Reading a minibinder interface on methyltransferase G

A phenylalanine sits amid a patch of strands on ribosomal RNA small subunit methyltransferase G from Chryseobacterium, and a 78-residue minibinder lays its second helix across it. All structures and outcomes here are computed, and only experiments could confirm them.

The target, possibly a single domain of the protein: MATFQTQQADNTFLYLKVIVRANSLLYSRTFITIYPGAVIITQSSPQASNGSIPPDKYSWYKLGRTANFVGKQLNIDTLLSHTENIEVTCSLVEDDDINTPFINHSNYHLNDIVNKIARLSIDII

The starting binder: DVLDLDEVKKRVRNMSVTDIVEFYAILLRIYIENIKKDDDDDDDKEYEFELKGKTYVITRKVLKKAIKYFDKQYAPNQ

In silico complex, binder last:
């Protein structure tokens, strides 16, 4: 079970970055659910990473104030066009939007791929 | 057999969050692969898919409306 330990939950915002690395032209779409509750968050992946060969695709989600997520589980499902030679990773970031280095972050791999959906659950502490 | 928009909404109301994500993801895959790339305007064209072991059919017209509904519900700033 993956976890994320918050450091300054009352003073920071929580962000998620999902990166899909693949050998060919790819579409992807990430769905984020927050448990307990029925919240679903999604958006189109807006950017290809420049300078990568093959290009990475990523999306960046501002989830909200970090304190709102403490004690909850973040479920990340990334829809993929194909699974061959694909790596899906994400970064969960706690940041106060004032300082240039991120205050707190962790990186994860979404290795559980079923029916072209890469999945990971992260408990927020 | 053939889903209209009201049936899509009814089913979503009775689904778990996990099932909603699966349903949305399946419809989105059909939309991206067939509708965004295709300049065919045939609203009656049908697409078949499976969800939880059952086969469904959705027209191009209803699929476009269903994706708009899902995006409005879950992706409002897209």
């Amino acid at each position: 079970m993956a976890t994320f330990q918050t450091q300054q939950a009352d003073n920071t915002f929580l962000y998620l970055k999902v990166i899909v690395r693949a050998n060919s032209l790819l579409y992807s779409r990430t769905f984020i659910t927050i448990y307990p509750g029925a919240v679903i968050i999604t958006q189109s992946s807006p950017q290809a990473s420049n300078g990568s060969i093959p290009p990475d695709k990523y999306s960046w989600y501002k989830l909200g104030r970090t304190a709102n997520f403490v004690g909850k589980q973040l479920n990340i499902d990334t829809l993929l066009s194909h699974t061959e030679n694909i790596e899906v990773t994400c970064s969960l970031v706690e940041d106060d939007d004032i300082n240039t280095p991120f205050i707190n972050h962790s990186n994860y791999h979404l290795n559980d791929i079923v029916n072209k959906i890469a999945r990971l659950s992260i408990d927020i502490i | 057999d053939v889903l209209d928009l009201d049936e899509v909404k009814k089913r979503v109301r009775n689904m778990s969050v996990t099932d909603i994500v699966e349903f949305y993801a399946i419809l989105l895959r059909i939309y991206i692969e067939n509708i965004k790339k295709d300049d065919d305007d045939d609203d009656d064209k049908e697409y078949e898919f499976e969800l939880k072991g059952k086969t469904y059919v959705i027209t191009r017209k209803v699929l476009k409306k269903a994706i708009k509904y899902f995006d409005k519900q879950y992706a409002p700033n897209q």

That phenylalanine is target F31, met by binder V21, Y24 and A25. Each candidate makes edits to the running best, initially the starting binder, and is compared with it.

What comes of R to K at position 13, in helix 1, with E to T at 22 and I to Y at 26, in helix 2, where none of the old residues steadily touches the target? Predicted affinity rises, and all three edits carry forward. T22 hydrogen-bonds to target R119, while Y26 hydrogen-bonds to target N115 and rests against it and I117. K13 makes no lasting contact, so the helix 2 edits are the likelier contributors.

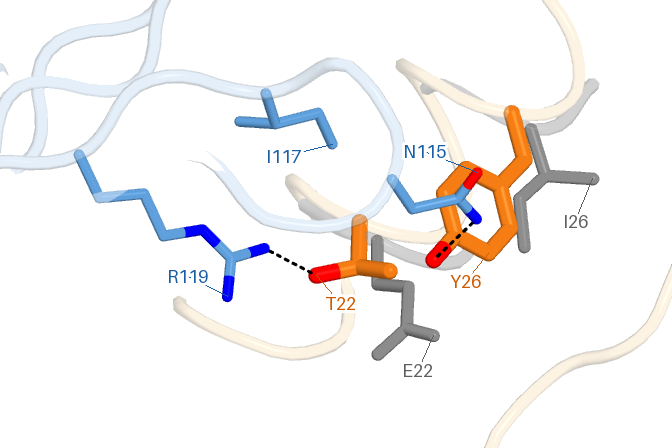
I to Y at 26 and E to T at 22, with old side chains gray, new ones orange, and target N115, I117 and R119 blue. Dashes in these pictures mark polar contacts in a single prediction; the description keeps to bonds found in a majority of the models.

In helix 2, V17 sits against target T33, A38 and I40, while T18 has no steady partner. How do V to A at position 17 and T to R at 18 fare? The calculation strongly favors them, and both join the running best. A17 keeps the same neighbors. R18 forms a salt bridge with target D77 and hydrogen-bonds to N75 and S121. This network plausibly outweighs the like charge of nearby target R119 and a loosening of binder A75 from target T42, though neither edit is tested alone.

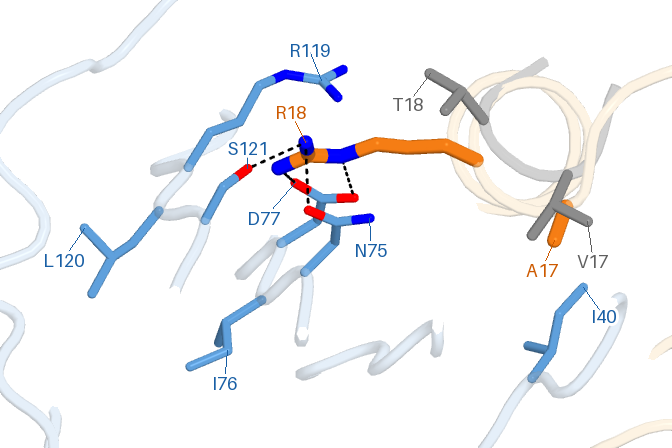
V to A at 17 and T to R at 18, with target I40, N75, D77, R119 and S121.

Binder R29, in helix 2, leans on target L79 and hydrogen-bonds to the side chain and backbone of N115; loop residue P76 has no steady contact. What follows from R to L at position 29 and P to I at 76? Predicted affinity falls sharply. L29 touches target L79 and K116 but cannot bond to N115, and binder E33 leaves target Y27 for K116. These losses may outweigh what I76 gains: contact with target I41 and a backbone hydrogen bond to T42.

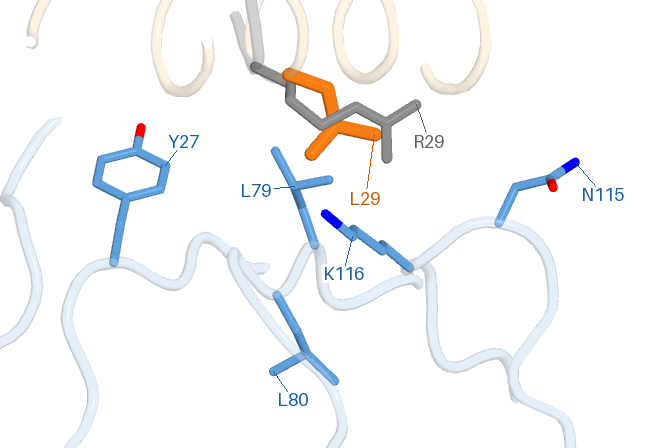
R to L at 29, with target Y27, L79, N115 and K116.

What if P to I at position 76 comes instead with A to S at 25, where alanine nestles against target F31 and L79? This candidate is disfavored. I76 again bonds to the backbone of target T42, while the more polar S25 keeps L79 but loses F31. Either edit could be responsible.

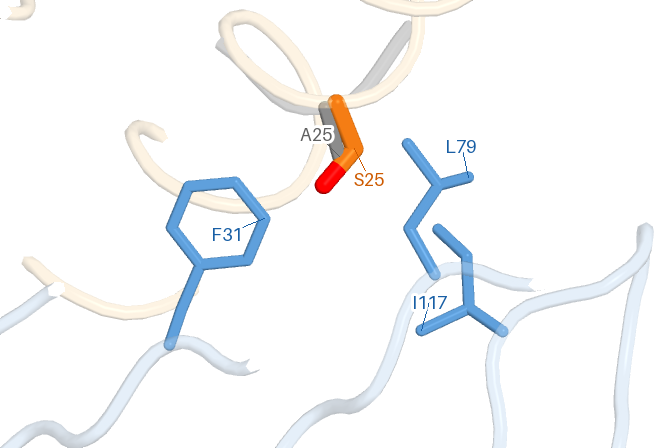
A to S at 25, with target F31, L79 and I117.

How does A to S at position 25 do alongside A to V at 75, a loop residue that grazes target R29 and T42? Predicted affinity is about level, and the running best stays. S25 again loses target F31, and V75 only brushes the surface. Serine seems tolerable here, which casts suspicion on I76 in the previous candidate.

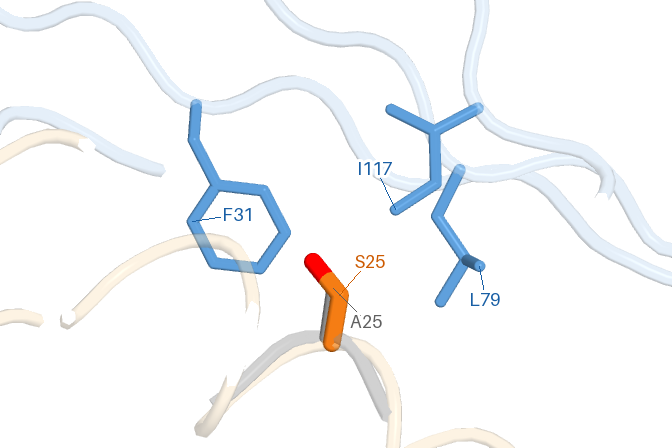
A to S at 25, beside target F31 and L79.

And A to V at position 75 with K to P at 37, a loop position without a steady target partner? The calculation shows no real preference, and neither edit is kept. P37 gains no contact and V75 skims target R29, T42 and S44, suggesting that both edits are close to neutral.

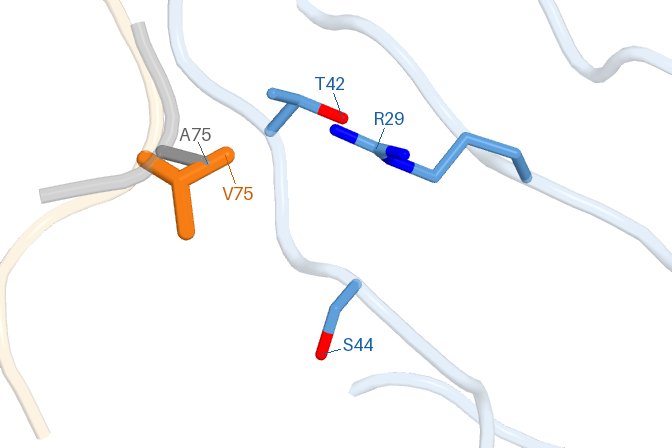
A to V at 75, with target R29, T42 and S44.

What happens when A to V at position 75 accompanies R to L at 29, replacing the arginine bonded to target N115? A steep fall in predicted affinity follows. The arginine's bonds vanish again, binder E33 again trades target Y27 for K116, and binder V21 loses target D77. Since V75 looks harmless elsewhere, the leucine is the probable cause.

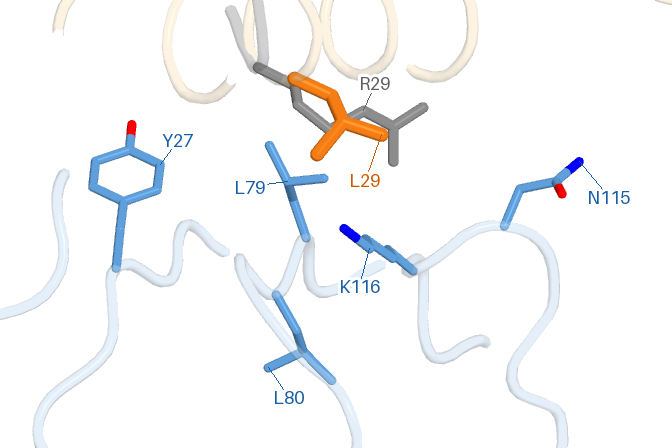
R to L at 29, near target L79, N115 and K116.

Binder A17 lies against target T33, A38 and I40, and terminal Q78 hardly reaches target S44. What of A to E at position 17 and Q to L at 78? The pair is strongly disfavored. E17 keeps the same neighbors, L78 grazes target I41, and binder Y24 gains target T42. The contacts offer no clear explanation, though placing a charge against a largely nonpolar patch may be costly.

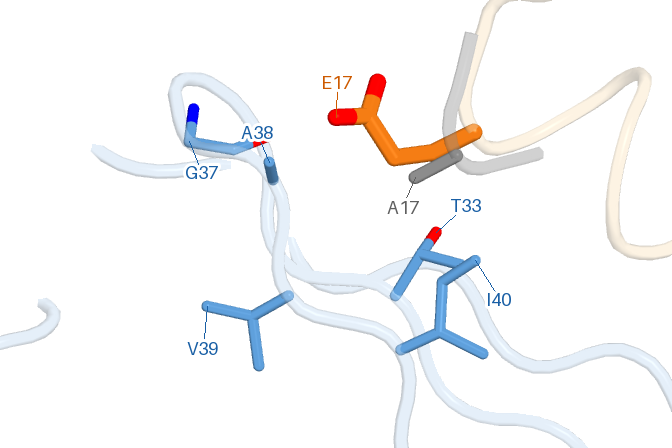
A to E at 17, with target T33, A38 and I40.

Along helix 2, I20 touches target I40, Y24 meets target F31 and hydrogen-bonds to target R29, and I32 touches target Y27. Where do I to R at position 20, Y to L at 24 and I to V at 32 lead? Predicted affinity falls a long way. The new residues still reach I40, F31 and Y27, but leucine has no hydroxyl for the hydrogen bond. Binder L28 replaces A25 against F31, and binder Y26 loosens from target N115 and I117, hinting that the helix sits differently.

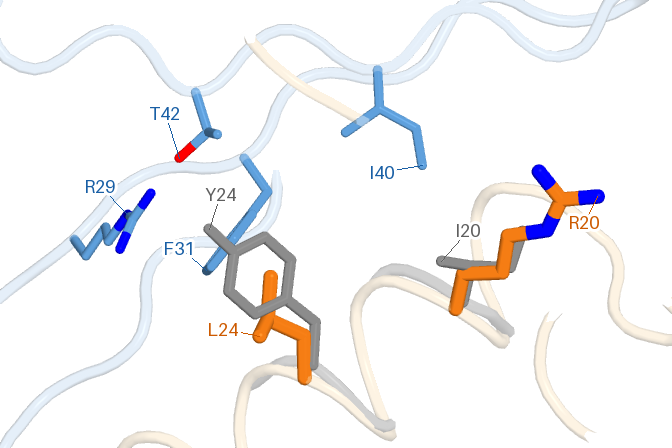
Y to L at 24 and I to R at 20, with target R29, F31 and I40.

Suppose I20 stays, and Y to L at position 24 and I to V at 32 come with A to V at the peripheral 75? The calculation strongly disfavors this too. The bond to target R29 is again missing, and hydrogen bonds from binder R29 to target N115 and binder E33 to target Y27 also go. The shared edits at 24 and 32 are implicated, without being separated.

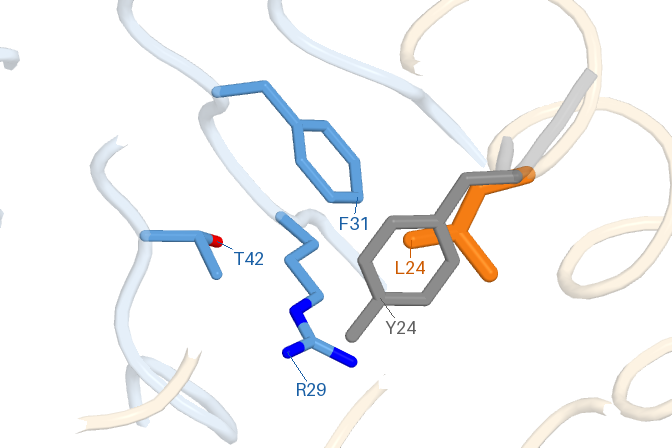
Y to L at 24, with target R29, F31 and T42.

Binder R29 bonds to target N115, while D71, in helix 3, forms a salt bridge with the target's own R29. What do R to D at position 29 and D to Y at 71 bring? Predicted affinity falls heavily. D29 pairs with target K116 and hydrogen-bonds to Y27 but gives up N115. Y71 finds no steady partner, and target R29 loses both the salt bridge and its bond to binder Y24. Both sets of losses may contribute.

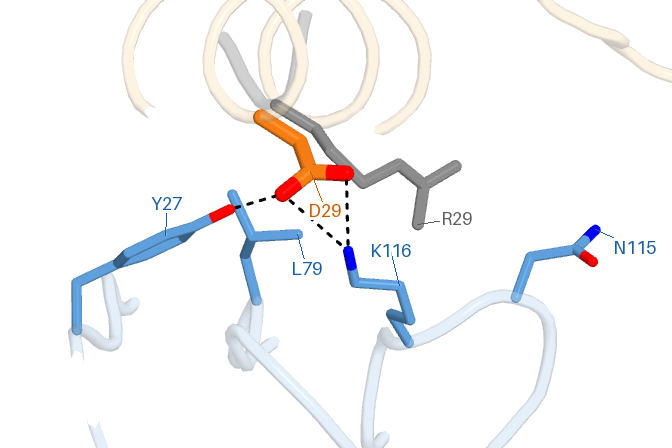
R to D at 29, with target Y27, L79, N115 and K116.

How about A to S at position 25, over target F31 and L79, I to V at 32, against target Y27, and K to A at 68, a helix 3 residue with no steady contact? The combination is heavily disfavored. S25 loses F31, and although V32 still meets Y27, binder E33 lets go of it; binder R29 also loses a bond to target N115. With serine tolerated earlier, the shorter valine is a reasonable suspect, but an effect of A68 cannot be excluded.

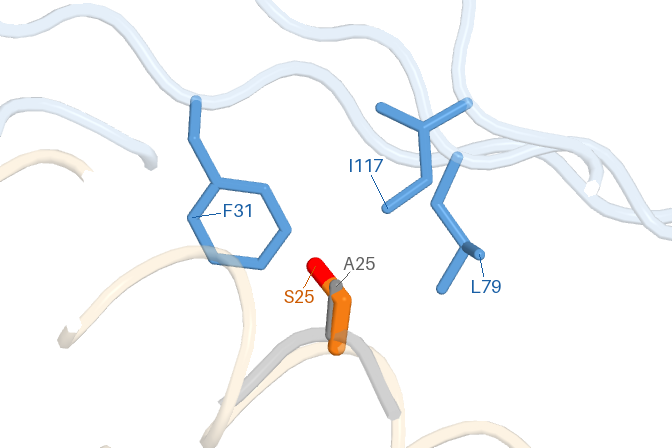
A to S at 25, facing target F31, L79 and I117.

Binder R18 engages target N75, D77 and S121, and Y26 engages target N115 and I117. What is the effect of R to S at position 18 and Y to T at 26? There is a large fall in predicted affinity. Neither new residue holds a contact, probably because both are too short, and binder T22, A25 and R29 lose interactions as well.

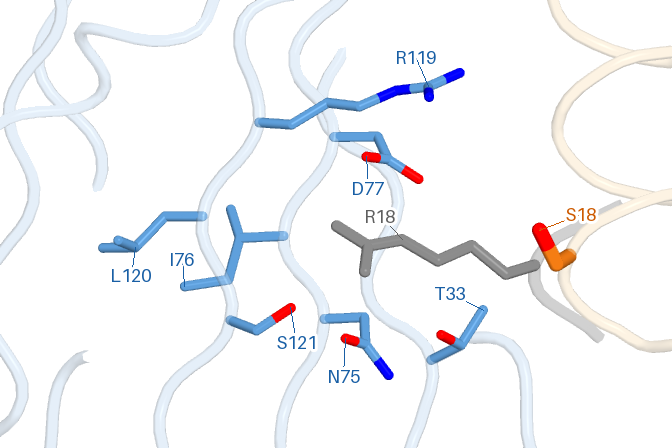
R to S at 18, with target N75, D77, R119 and S121.

Binder Y26 and R29 both bond to target N115, while loop residue I35 has no steady partner. What about Y to L at position 26, R to L at 29 and I to V at 35? Predicted affinity falls. L26 and V35 hold no contact, L29 touches target K116, and binder E33 again abandons target Y27. Losing N115 is a likely cost, but the contacts do not explain why the fall is milder than in the other L29 candidates.

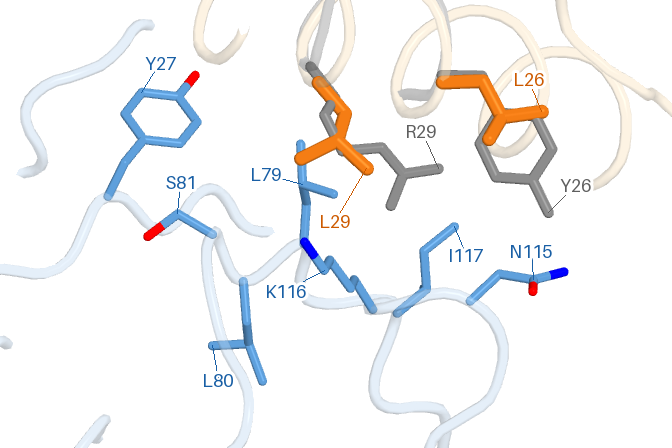
R to L at 29 and Y to L at 26, with target Y27, N115, K116 and I117.

Binder Y24 spans target R29 and F31, and Y74, in helix 3, rests on target I40. How are Y to D at position 24 and Y to M at 74 received? They are strongly disfavored. The calculation cannot place the binder reliably, so no new contacts can be read. Removing both aromatic rings may leave too little surface to seat it.

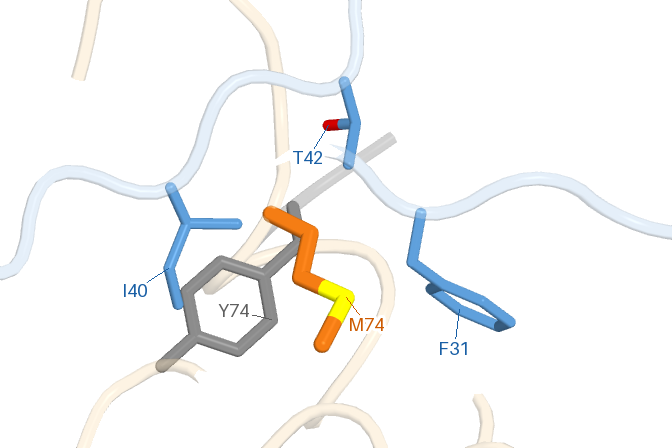
Y to M at 74, with target F31, I40 and T42.

What results from A to V at position 17, beside target I40, R to K at 18, paired with target D77, and A to V at 25, over target F31? Predicted affinity falls greatly, and the binder's placement is uncertain. Valine at 17 is accommodated in the starting binder, so the uncertain placement more likely reflects lysine's more limited hydrogen bonding, crowding at 25, or both.

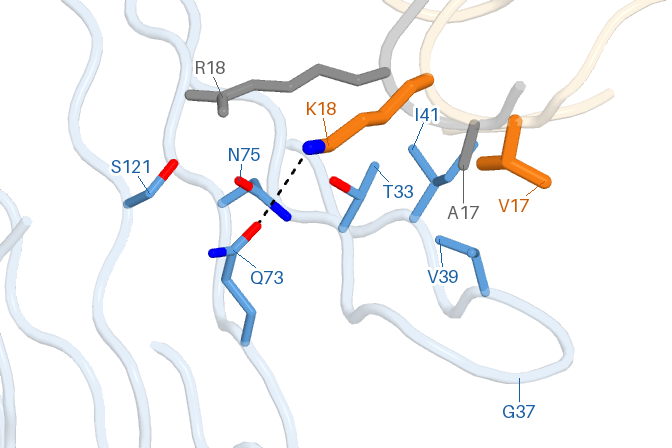
R to K at 18 and A to V at 17, with target T33, N75 and S121.

The best design overall is the second candidate, strongly favored over the start and with a confidently predicted interface. It carries R to K at position 13, V to A at 17, T to R at 18, E to T at 22 and I to Y at 26.

Its sequence: DVLDLDEVKKRVKNMSARDIVTFYAYLLRIYIENIKKDDDDDDDKEYEFELKGKTYVITRKVLKKAIKYFDKQYAPNQ

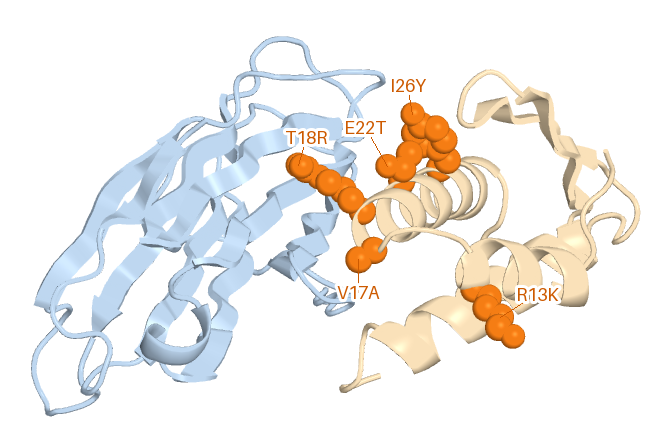
The whole final complex, with the target pale blue, the binder pale orange, and side chains that differ from the start as orange spheres.

So what does this target want? The predictions favor a helix with a nonpolar center, small at 17 and 25 and larger at I20, V21 and L28, covering target F31, I40 and L79. Around it they favor polar groups that reach their partners: arginine at 18 for target N75, D77 and S121, threonine at 22 for R119, and tyrosine at 26 with arginine at 29 for N115. They also favor keeping binder Y24 and D71 on target R29, binder I32 and E33 on target Y27, and binder Y74 on target I40.

Although the edits come in groups, the calculations point away from leucine or aspartate at 29, a charge at 17, shorter side chains at 18, 26 or 32, and the loss of tyrosine at 24. Extra contacts from the binder's tail bring no predicted gain in these candidates.